# Designing an antibody Fv against a bacterial DUF86 domain-containing protein

Target sequence: MQRDDSLLLDMLQAARQIREYTAGLQEADFLKSRRDQDAVLLQFTVLGEMAKRVSPEFRNTHPKIPWRKIMGFRNVVVHDYFQVDVHRGWKIASRDIPELIKALEPLVPPESLV

Starting Fv: VH: QVQLVQSGAEVKKPGSSVKVSCKASGGSLSRQGVSWVRQAPGQGLEWMGWIFRFVDFTNYAQKFQGRVIITADESSNTAYMELNSLKSEDTAVYYCAKGADNPYGFYLNFFLLGFEIWGQGTMVTVSS VL: DIVLTQTPLSLPVSLGDQASISCRSSQSLVDSSGNNYLHWYLQKPGQSPKLLIYKASNRASGVPDRFSGSGSGTDFTLKISRVEAEDLGVYFCSQTLSLFDLTFGAGTKLELK

Predicted starting complex, target first:
Amino acid sequence: MQRDDSLLLDMLQAARQIREYTAGLQEADFLKSRRDQDAVLLQFTVLGEMAKRVSPEFRNTHPKIPWRKIMGFRNVVVHDYFQVDVHRGWKIASRDIPELIKALEPLVPPESLV
Amino acid sequence: QVQLVQSGAEVKKPGSSVKVSCKASGGSLSRQGVSWVRQAPGQGLEWMGWIFRFVDFTNYAQKFQGRVIITADESSNTAYMELNSLKSEDTAVYYCAKGADNPYGFYLNFFLLGFEIWGQGTMVTVSS
Amino acid sequence: DIVLTQTPLSLPVSLGDQASISCRSSQSLVDSSGNNYLHWYLQKPGQSPKLLIYKASNRASGVPDRFSGSGSGTDFTLKISRVEAEDLGVYFCSQTLSLFDLTFGAGTKLELK
């Protein structure tokens, strides 16, 4: 079983990958690009799975992290991929992911960020 | 780097099924996507589908939808491809393949970087 | 499906020649960041494919610099500046634009005259 600190590092790396995939895009670019949508949605499945595996105790004591939103969106992507609201995916990627990165960085070892 | 070792050659009759295994060493398949690709004798390569076991996400090429089942067993670090209702045109070498390992590696890296790691191939011959 | 059309299908060469292989896609393979999801493989007889070039122009690890890839959008080229005996075999282009549609070109056989 993976420990919470290792899961948080994995979440941070997935979140950073979403940031990289959306860097320099406007919403219109993302909505036109199935490739960019696929790349971002795939990373949301990884992010949400990691969040799901973090202990309930840790999640309850760190409410600034939007656990339900992340885990909920992962479920939609995995189970109903072709019905995914890509507008919602964009909003999470552009609005929530930067704040998630800020919240995760102090929770992981600094050397693992090199 | 992960190495992929596949099960041995098989001879099958039309109408039967085959299940090919792909065992990884040097890393876990559960955090990486695995694709299956086949090649009929003297022909090109044909993607069949992939599994991303970490999130239980599987996808099949339309041509094989309904006939192929791709699974993975985390405890044995092995992926499987089962092809049902075999026909003579299913005679081919079947490969498992994946992208390069990434220490941050929750990706279908073949989606970004192509297939860097291939199994040795499994010949499946379908004949009466 | 995204169709990849390779030309020529057979390319006879002498050792030391420059070789050039074309791959044309039925749809653009470039994303909004300018990345092209077109890859090149070499398959020698009796072997698994080996990745040579990823994302149109990046050499995979251990691939000699006599191999180069170029192109964008729908038109891509693999060049070998000086063909060596170990370069003989079948070259495939491949695209990974979508998670649901991965395709390969039919191959170009690089063979001695």
């Amino acid at each position: 079983m993976q420990r919470d600190d290792s899961l948080l590092l994995d979440m941070l790396q997935a979140a950073r990958q979403i940031r990289e995939y959306t860097a320099g895009l406007q919403e219109a670019d993302f909505l036109k690009s199935r490739r960019d949508q696929d790349a971002v949605l795939l990373q949301f499945t990884v992010l949400g799975e990691m969040a799901k595996r973090v202990s309930p105790e840790f999640r309850n004591t760190h409410p600034k992290i939007p656990w339900r939103k992340i885990m909920g969106f992962r479920n939609v992507v995995v189970h109903d991929y072709f019905q995914v609201d890509v507008h919602r995916g964009w909003k999470i990627a552009s609005r929530d992911i930067p704040e998630l990165i800020k919240a995760l960085e102090p929770l992981v070892p600094p050397e693992s960020l090199v | 780097q992960v190495q992929l070792v596949q099960s041995g050659a098989e001879v099958k009759k039309p109408g039967s099924s085959v299940k090919v295994s792909c065992k990884a060493s040097g890393g876990s398949l559960s955090r990486q996507g695995v694709s299956w690709v086949r090649q009929a004798p003297g022909q090109g390569l044909e993607w069949m589908g992939w599994i991303f076991r970490f999130v239980d996400f599987t996808n099949y090429a339309q041509k094989f939808q309904g006939r192929v089942i791709i699974t993975a067993d985390e405890s044995s670090n092995t992926a499987y491809m089962e092809l049902n209702s075999l026909k003579s045109e299913d005679t081919a070498v079947y490969y498992c393949a994946k992208g390069a390992d990434n220490p941050y590696g929750f990706y279908l890296n073949f989606f970004l970087l192509g297939f860097e790691i291939w199994g040795q191939g499994t010949m499946v011959t379908v004949s009466s | 499906d995204i169709v990849l059309t390779q030309t020529p299908l057979s390319l006879p060469v002498s050792l030391g020649d420059q070789a050039s292989i074309s791959c044309r896609s039925s749809q653009s393979l470039v994303d909004s960041s300018g990345n092209n999801y077109l890859h090149w493989y070499l398959q020698k007889p009796g072997q698994s494919p080996k990745l040579l070039i990823y994302k149109a122009s990046n050499r995979a690890s251990g691939v000699p610099d006599r191999f180069s890839g170029s192109g964008s959008g729908t038109d891509f080229t693999l060049k070998i500046s000086r063909v060596e005996a170990e370069d003989l075999g079948v070259y495939f282009c491949s695209q990974t634009l979508s998670l649901f549609d991965l395709t390969f070109g039919a191959g170009t056989k690089l063979e001695l005259k």

All structures and effects described here were computed, and none has been confirmed by experiment.

## The light chain at Arg35 and Asp38

The first design combined L:Leu97→Gly + L:Leu99→Gln, and predicted binding fell sharply. (H: and L: mark the heavy and light chains, each numbered sequentially; target residues have no prefix.) In CDR-L3, L:Leu97 had rested against Arg35 and L:Leu99 against Asp38, each also forming a backbone hydrogen bond to its partner. Both bonds disappeared, and H:Phe111 lost its hold on Arg35. The glutamine reached Leu42 and hydrogen-bonded to Tyr81, apparently too little compensation. The starting Fv remained the incumbent, the best design so far.

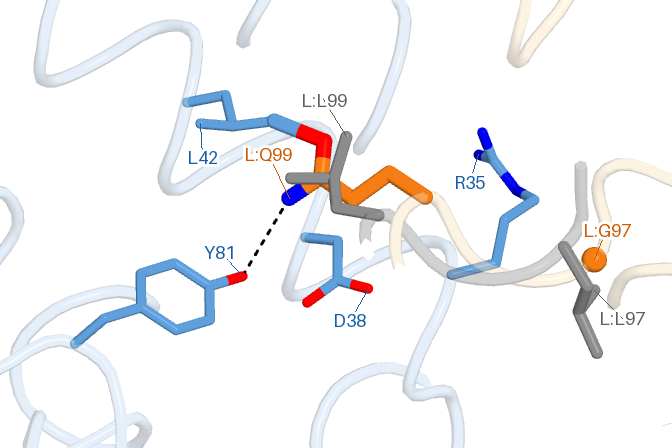
L:Leu97→Gly + L:Leu99→Gln near Arg35, Asp38, Leu42 and Tyr81, with old side chains gray, new ones orange and target residues blue. In every panel, a dashed line is a polar contact in that particular model; the text counts only contacts that most of the models share.

The L:Leu99→Met variant was expected to bind more weakly than the incumbent. Methionine lay against Asp38 and Leu42, but the backbone hydrogen bond to Asp38 was missing. Hydrophobicity alone seemed insufficient here; leucine's branched shape may have helped seat the loop.

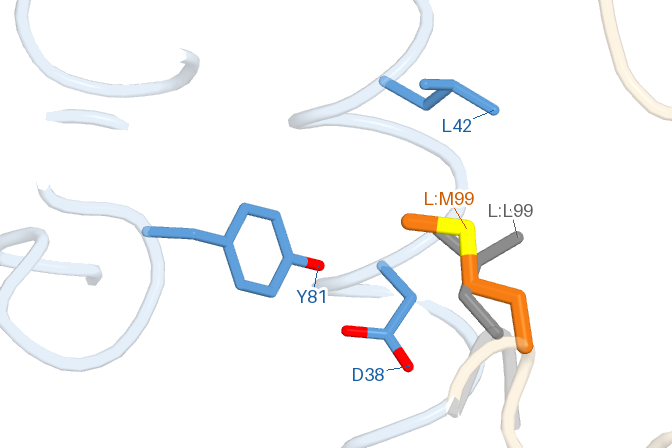
L:Leu99→Met with Asp38, Leu42 and Tyr81.

For L:Leu99→Asn, the predicted verdict was a severely impaired binder. The complex could not be modelled reliably, so no new contacts could be assigned. Asparagine is close to leucine in size but polar, which suggested, tentatively, that nonpolar character mattered as well as shape.

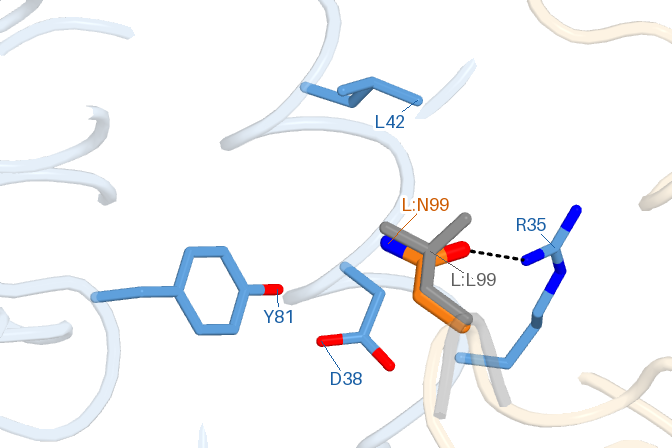
L:Leu99→Asn with Arg35, Asp38, Leu42 and Tyr81.

When L:Tyr37→Gly + L:Leu97→Ile was introduced, predicted binding weakened. Isoleucine still touched Arg35, though without the backbone hydrogen bond, while glycine gave up the contact that the CDR-L1 tyrosine had made with the same arginine. L:Asp31 gained a salt bridge to Arg35, and H:Phe54 lost its backbone bond to Arg53. Removing the ring was a plausible cause, but neither substitution was tested alone.

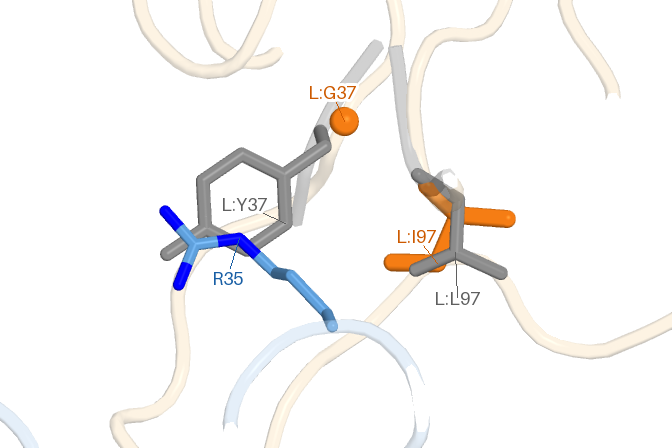
L:Tyr37→Gly + L:Leu97→Ile around Arg35.

## The heavy chain at Asp10

With H:Arg31→Ser + H:Phe106→Asn, modelled binding suffered greatly. H:Arg31 in CDR-H1 had formed a salt bridge with Asp10, and H:Phe106 in CDR-H3 had covered Asp10 and Val46. Serine made no lasting contact, and asparagine only grazed Gln43. A charge pair and a nonpolar contact were thus removed together, and their costs could not be separated.

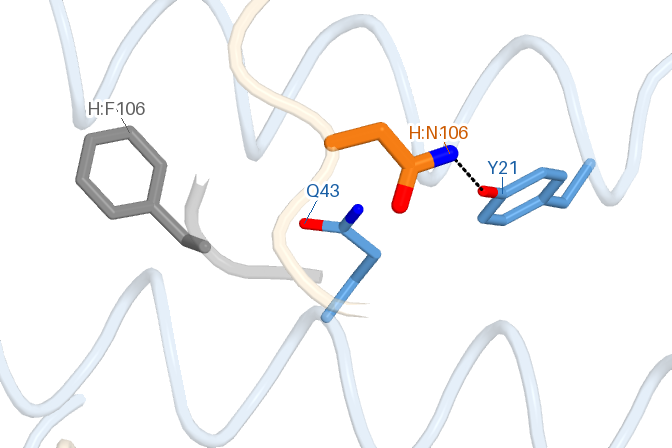
H:Phe106→Asn with Tyr21 and Gln43, the old binder superimposed on the new pose.

## The loops around Arg35 and Tyr21

The H:Leu112→Asp + L:Leu97→Met variant was expected to bind more strongly, and it became the incumbent. H:Leu112 in CDR-H3 had only brushed Tyr21 and Arg35, whereas aspartate formed a salt bridge with Arg35. Methionine kept the side-chain contact with that arginine but not the backbone bond. The new charge pair was the likelier source of the gain, although the pairing left this unproven.

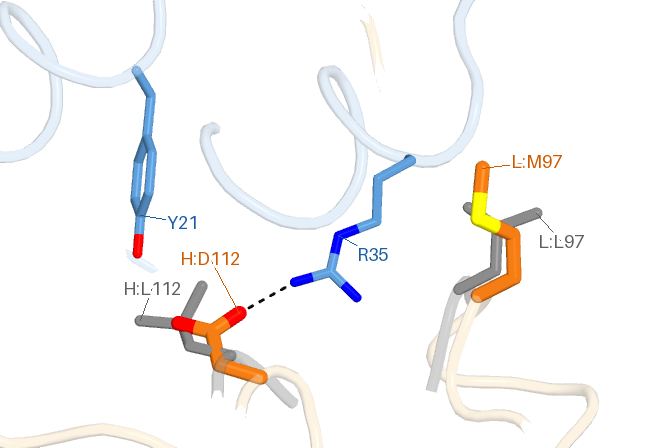
H:Leu112→Asp + L:Leu97→Met with Tyr21 and Arg35.

For L:Thr96→Trp, the prediction was an improved binder, and the substitution was carried forward. This CDR-L3 position hydrogen-bonded to Arg35 through its backbone both before and after. The differences lay elsewhere: H:Phe57 and H:Phe110 met Leu42, H:Leu108 met Gln43, and L:Ser98 lost a hydrogen bond to Asp38. The bulky indole may have acted indirectly, by adjusting how the neighbouring loops sat.

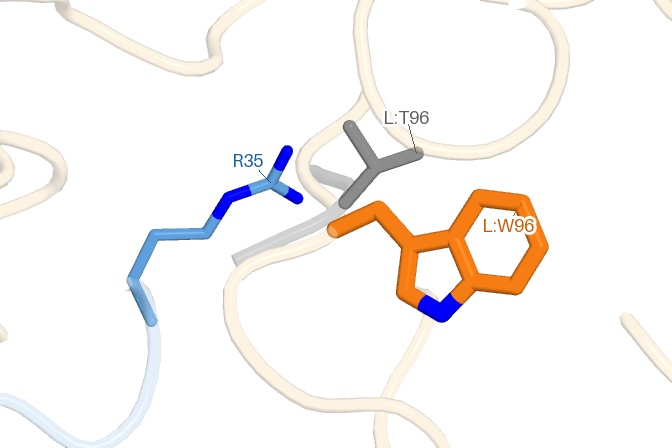
L:Thr96→Trp beside Arg35.

Introducing L:Ser33→Asn left predicted binding essentially unchanged, and the incumbent stood. The CDR-L1 serine had skirted Tyr21 and Ala23. Asparagine hydrogen-bonded to the backbone of Tyr21, but adjacent L:Ser32 lost bonds to Asp29 and Asp36, so the polar gains and losses probably cancelled.

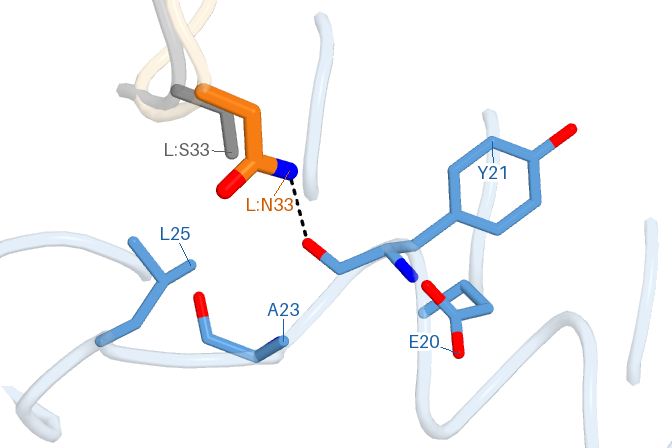
L:Ser33→Asn with Glu20, Tyr21, Ala23 and Leu25.

## CDR-H2 and CDR-H3 along the target helices

Computed binding was about the same with H:Phe54→Tyr + H:Phe110→Gln, which was not retained. H:Phe54 in CDR-H2 had lain against Glu49, Met50 and Arg53. Tyrosine kept the Met50 contact and added hydrogen bonds to Gln2 and Asp10, while glutamine abandoned the contact H:Phe110 had made with Leu42. Either the effects offset each other or both were small.

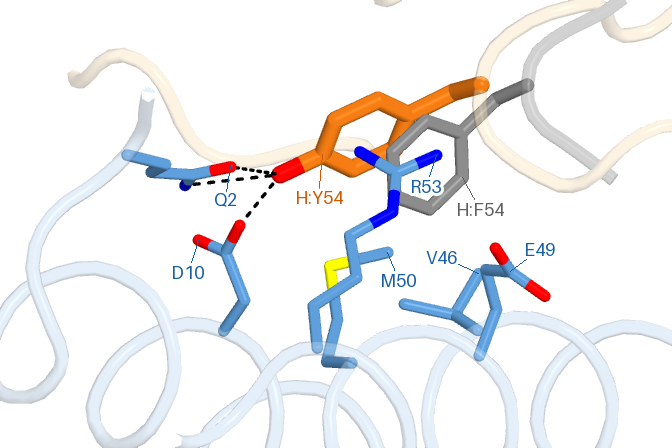
H:Phe54→Tyr with Gln2, Asp10, Val46, Glu49, Met50 and Arg53.

The H:Phe57→Val + H:Phe111→Met variant was expected to bind less well than the incumbent. Valine in CDR-H2 kept Val78 but no longer reached Leu42. Methionine in CDR-H3 kept Arg35 and Asp38 but released Ala39 and Leu42. H:Leu108 also left Leu42, and new H:Asn109 contacts with Tyr21 and Ala39 evidently did not compensate. The smaller side chains probably covered this nonpolar patch less well than the rings had.

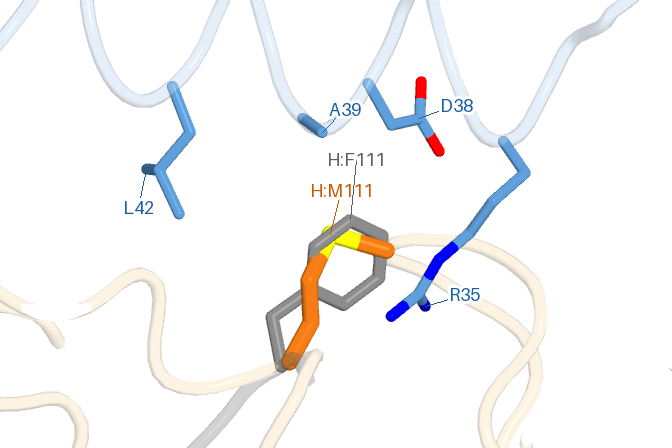
H:Phe111→Met with Arg35, Asp38, Ala39 and Leu42.

For H:Gly105→His + H:Phe111→Gln, the predicted verdict was an impaired binder. Position 105 stayed peripheral, trading a faint contact with Gln13 for one with Asp10. Glutamine only skimmed the surface that H:Phe111 had covered and lacked its backbone bond to Arg35, while H:Asp112 lost Tyr21. Together with the preceding design, this suggested a preference for an aromatic ring at 111.

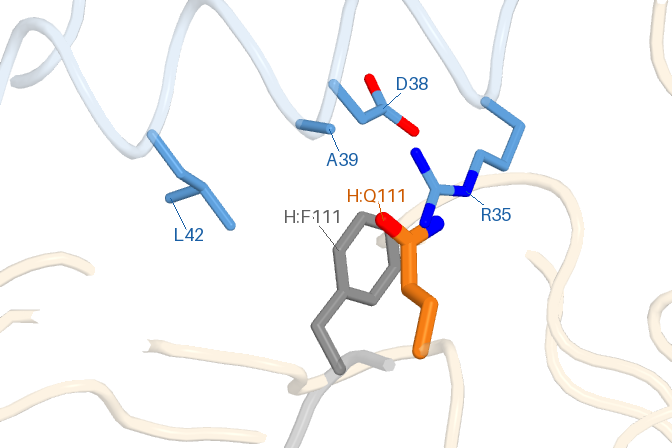
H:Phe111→Gln with Arg35, Asp38, Ala39 and Leu42.

When H:Phe106→Lys + H:Leu108→Gly was introduced, predicted binding improved, giving a new incumbent. H:Phe106 had been touching Val46 and Met50, and H:Leu108 had touched Tyr21, Ala39, Leu42 and Gln43. Lysine merely approached Asp10, but the backbones of H:Gly108 and H:Tyr107 now hydrogen-bonded to Gln43, and H:Phe57 gained Thr45 and Val77. Glycine's small size and flexibility may have let CDR-H3 settle closer, though lysine could also have contributed. H:Phe106 was evidently replaceable in this setting.

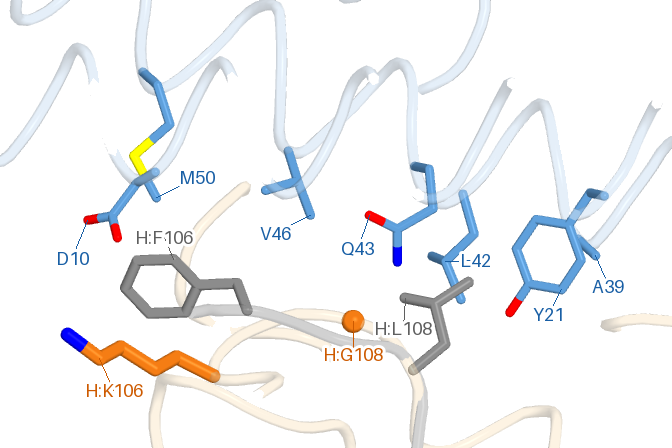
H:Phe106→Lys + H:Leu108→Gly with Asp10, Tyr21, Ala39, Leu42, Gln43, Val46 and Met50.

With H:Phe52→Trp, modelled binding suffered. Both rings met Leu42 and Val46 from CDR-H2, but with tryptophan, H:Phe57 lost Thr45 and Val77, and H:Gly108 lost its bond to Gln43. Despite gains at H:Val55 and H:Asn109, the larger ring appeared to displace useful neighbours.

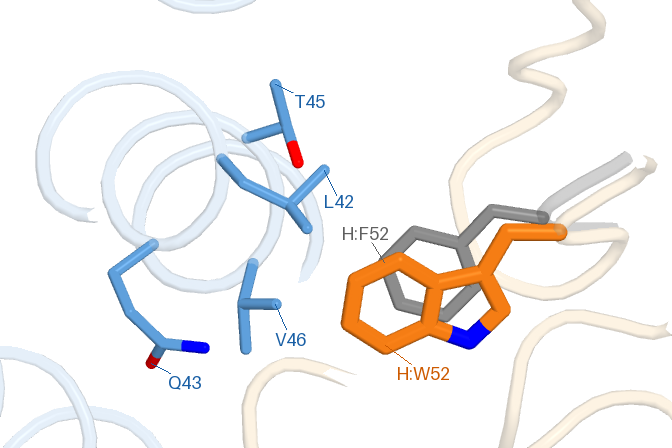
H:Phe52→Trp with Leu42, Gln43, Thr45 and Val46.

## The light chain at Arg35 and Asp36

The L:Ser32→Asn + L:Tyr37→Asp variant was expected to bind far more weakly than the incumbent. Asparagine preserved serine's contact with Leu25 and hydrogen bond to Asp36. Aspartate stayed against Arg35 and added a salt bridge, so the local contacts did not explain the decline. Farther away, H:Phe57 lost Thr45 and Val77, and H:Gly108 lost its Gln43 bond. Another carboxylate near L:Asp31 and H:Asp112 may have been unfavorable, or the tyrosine ring may have supported the overall pose.

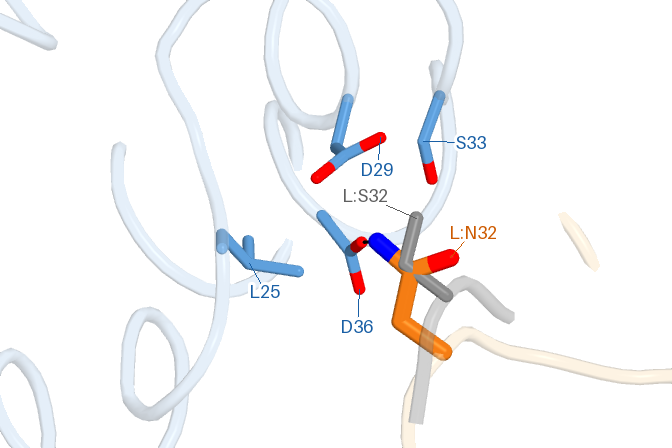
L:Ser32→Asn + L:Tyr37→Asp with Leu25, Asp29, Ser33 and Asp36.

For L:Met97→Gln, the prediction was an equivalent binder, and methionine was kept. Glutamine made only glancing contact with Arg34 and Arg35, where methionine had rested against Arg35. That side-chain contact therefore seemed to contribute little in this incumbent.

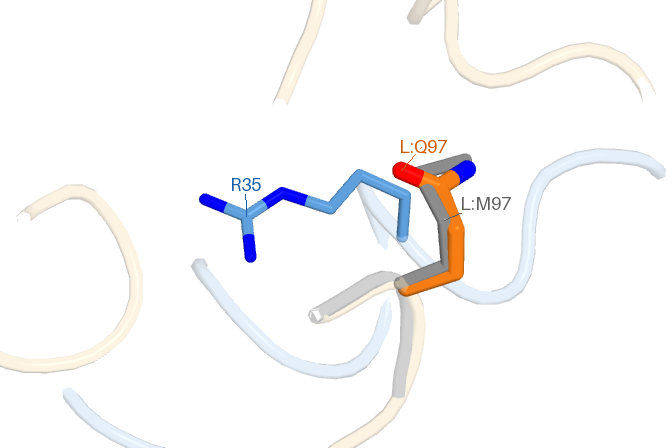
L:Met97→Gln beside Arg35.

## What the target wants from a binder

The best design carried H:Phe106→Lys + H:Leu108→Gly + H:Leu112→Asp + L:Thr96→Trp + L:Leu97→Met. Its interface was modelled with confidence, and it was predicted to bind far better than the starting Fv.

Final Fv: VH: QVQLVQSGAEVKKPGSSVKVSCKASGGSLSRQGVSWVRQAPGQGLEWMGWIFRFVDFTNYAQKFQGRVIITADESSNTAYMELNSLKSEDTAVYYCAKGADNPYGKYGNFFDLGFEIWGQGTMVTVSS VL: DIVLTQTPLSLPVSLGDQASISCRSSQSLVDSSGNNYLHWYLQKPGQSPKLLIYKASNRASGVPDRFSGSGSGTDFTLKISRVEAEDLGVYFCSQWMSLFDLTFGAGTKLELK

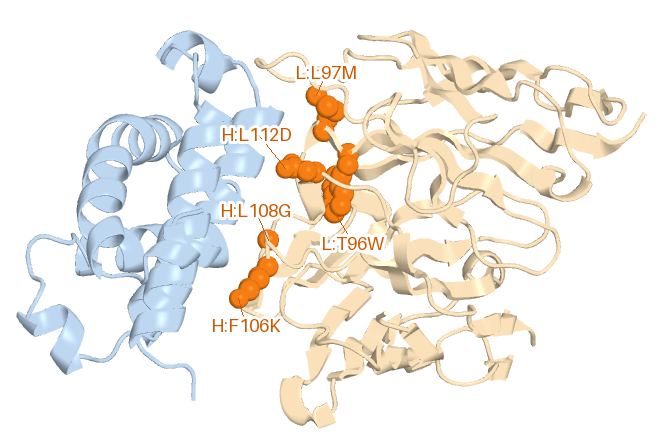
The final complex, with the target pale blue, the binder pale orange and side chains that differ from the start as orange spheres.

The predictions favored enclosing Arg35 with several kinds of chemistry: a carboxylate at H:112, aromatic rings at H:111 and L:37, and backbone hydrogen bonds from H:Phe111 and L:Trp96. Beside this site, they favored leucine at L:99, against Asp38 and Tyr81. Position L:97 accepted either methionine or glutamine.

Along the helical surface bearing Leu42, Thr45 and Val46, the predictions favored phenylalanine at H:52 and H:57. Position H:54 tolerated phenylalanine or tyrosine against Met50. Glycine at H:108, paired with lysine at H:106, accompanied a CDR-H3 backbone that bonded to Gln43. Apart from H:52, L:96, L:97 and L:99, these preferences rested on paired substitutions and were less certain.

The predictions argued against enlarging H:Phe52 to tryptophan, replacing L:Leu99 with methionine or an amide, and removing the rings at H:57, H:111 or L:37. They also cautioned against judging a design by one new hydrogen bond or salt bridge, since such additions often came with losses elsewhere in the interface.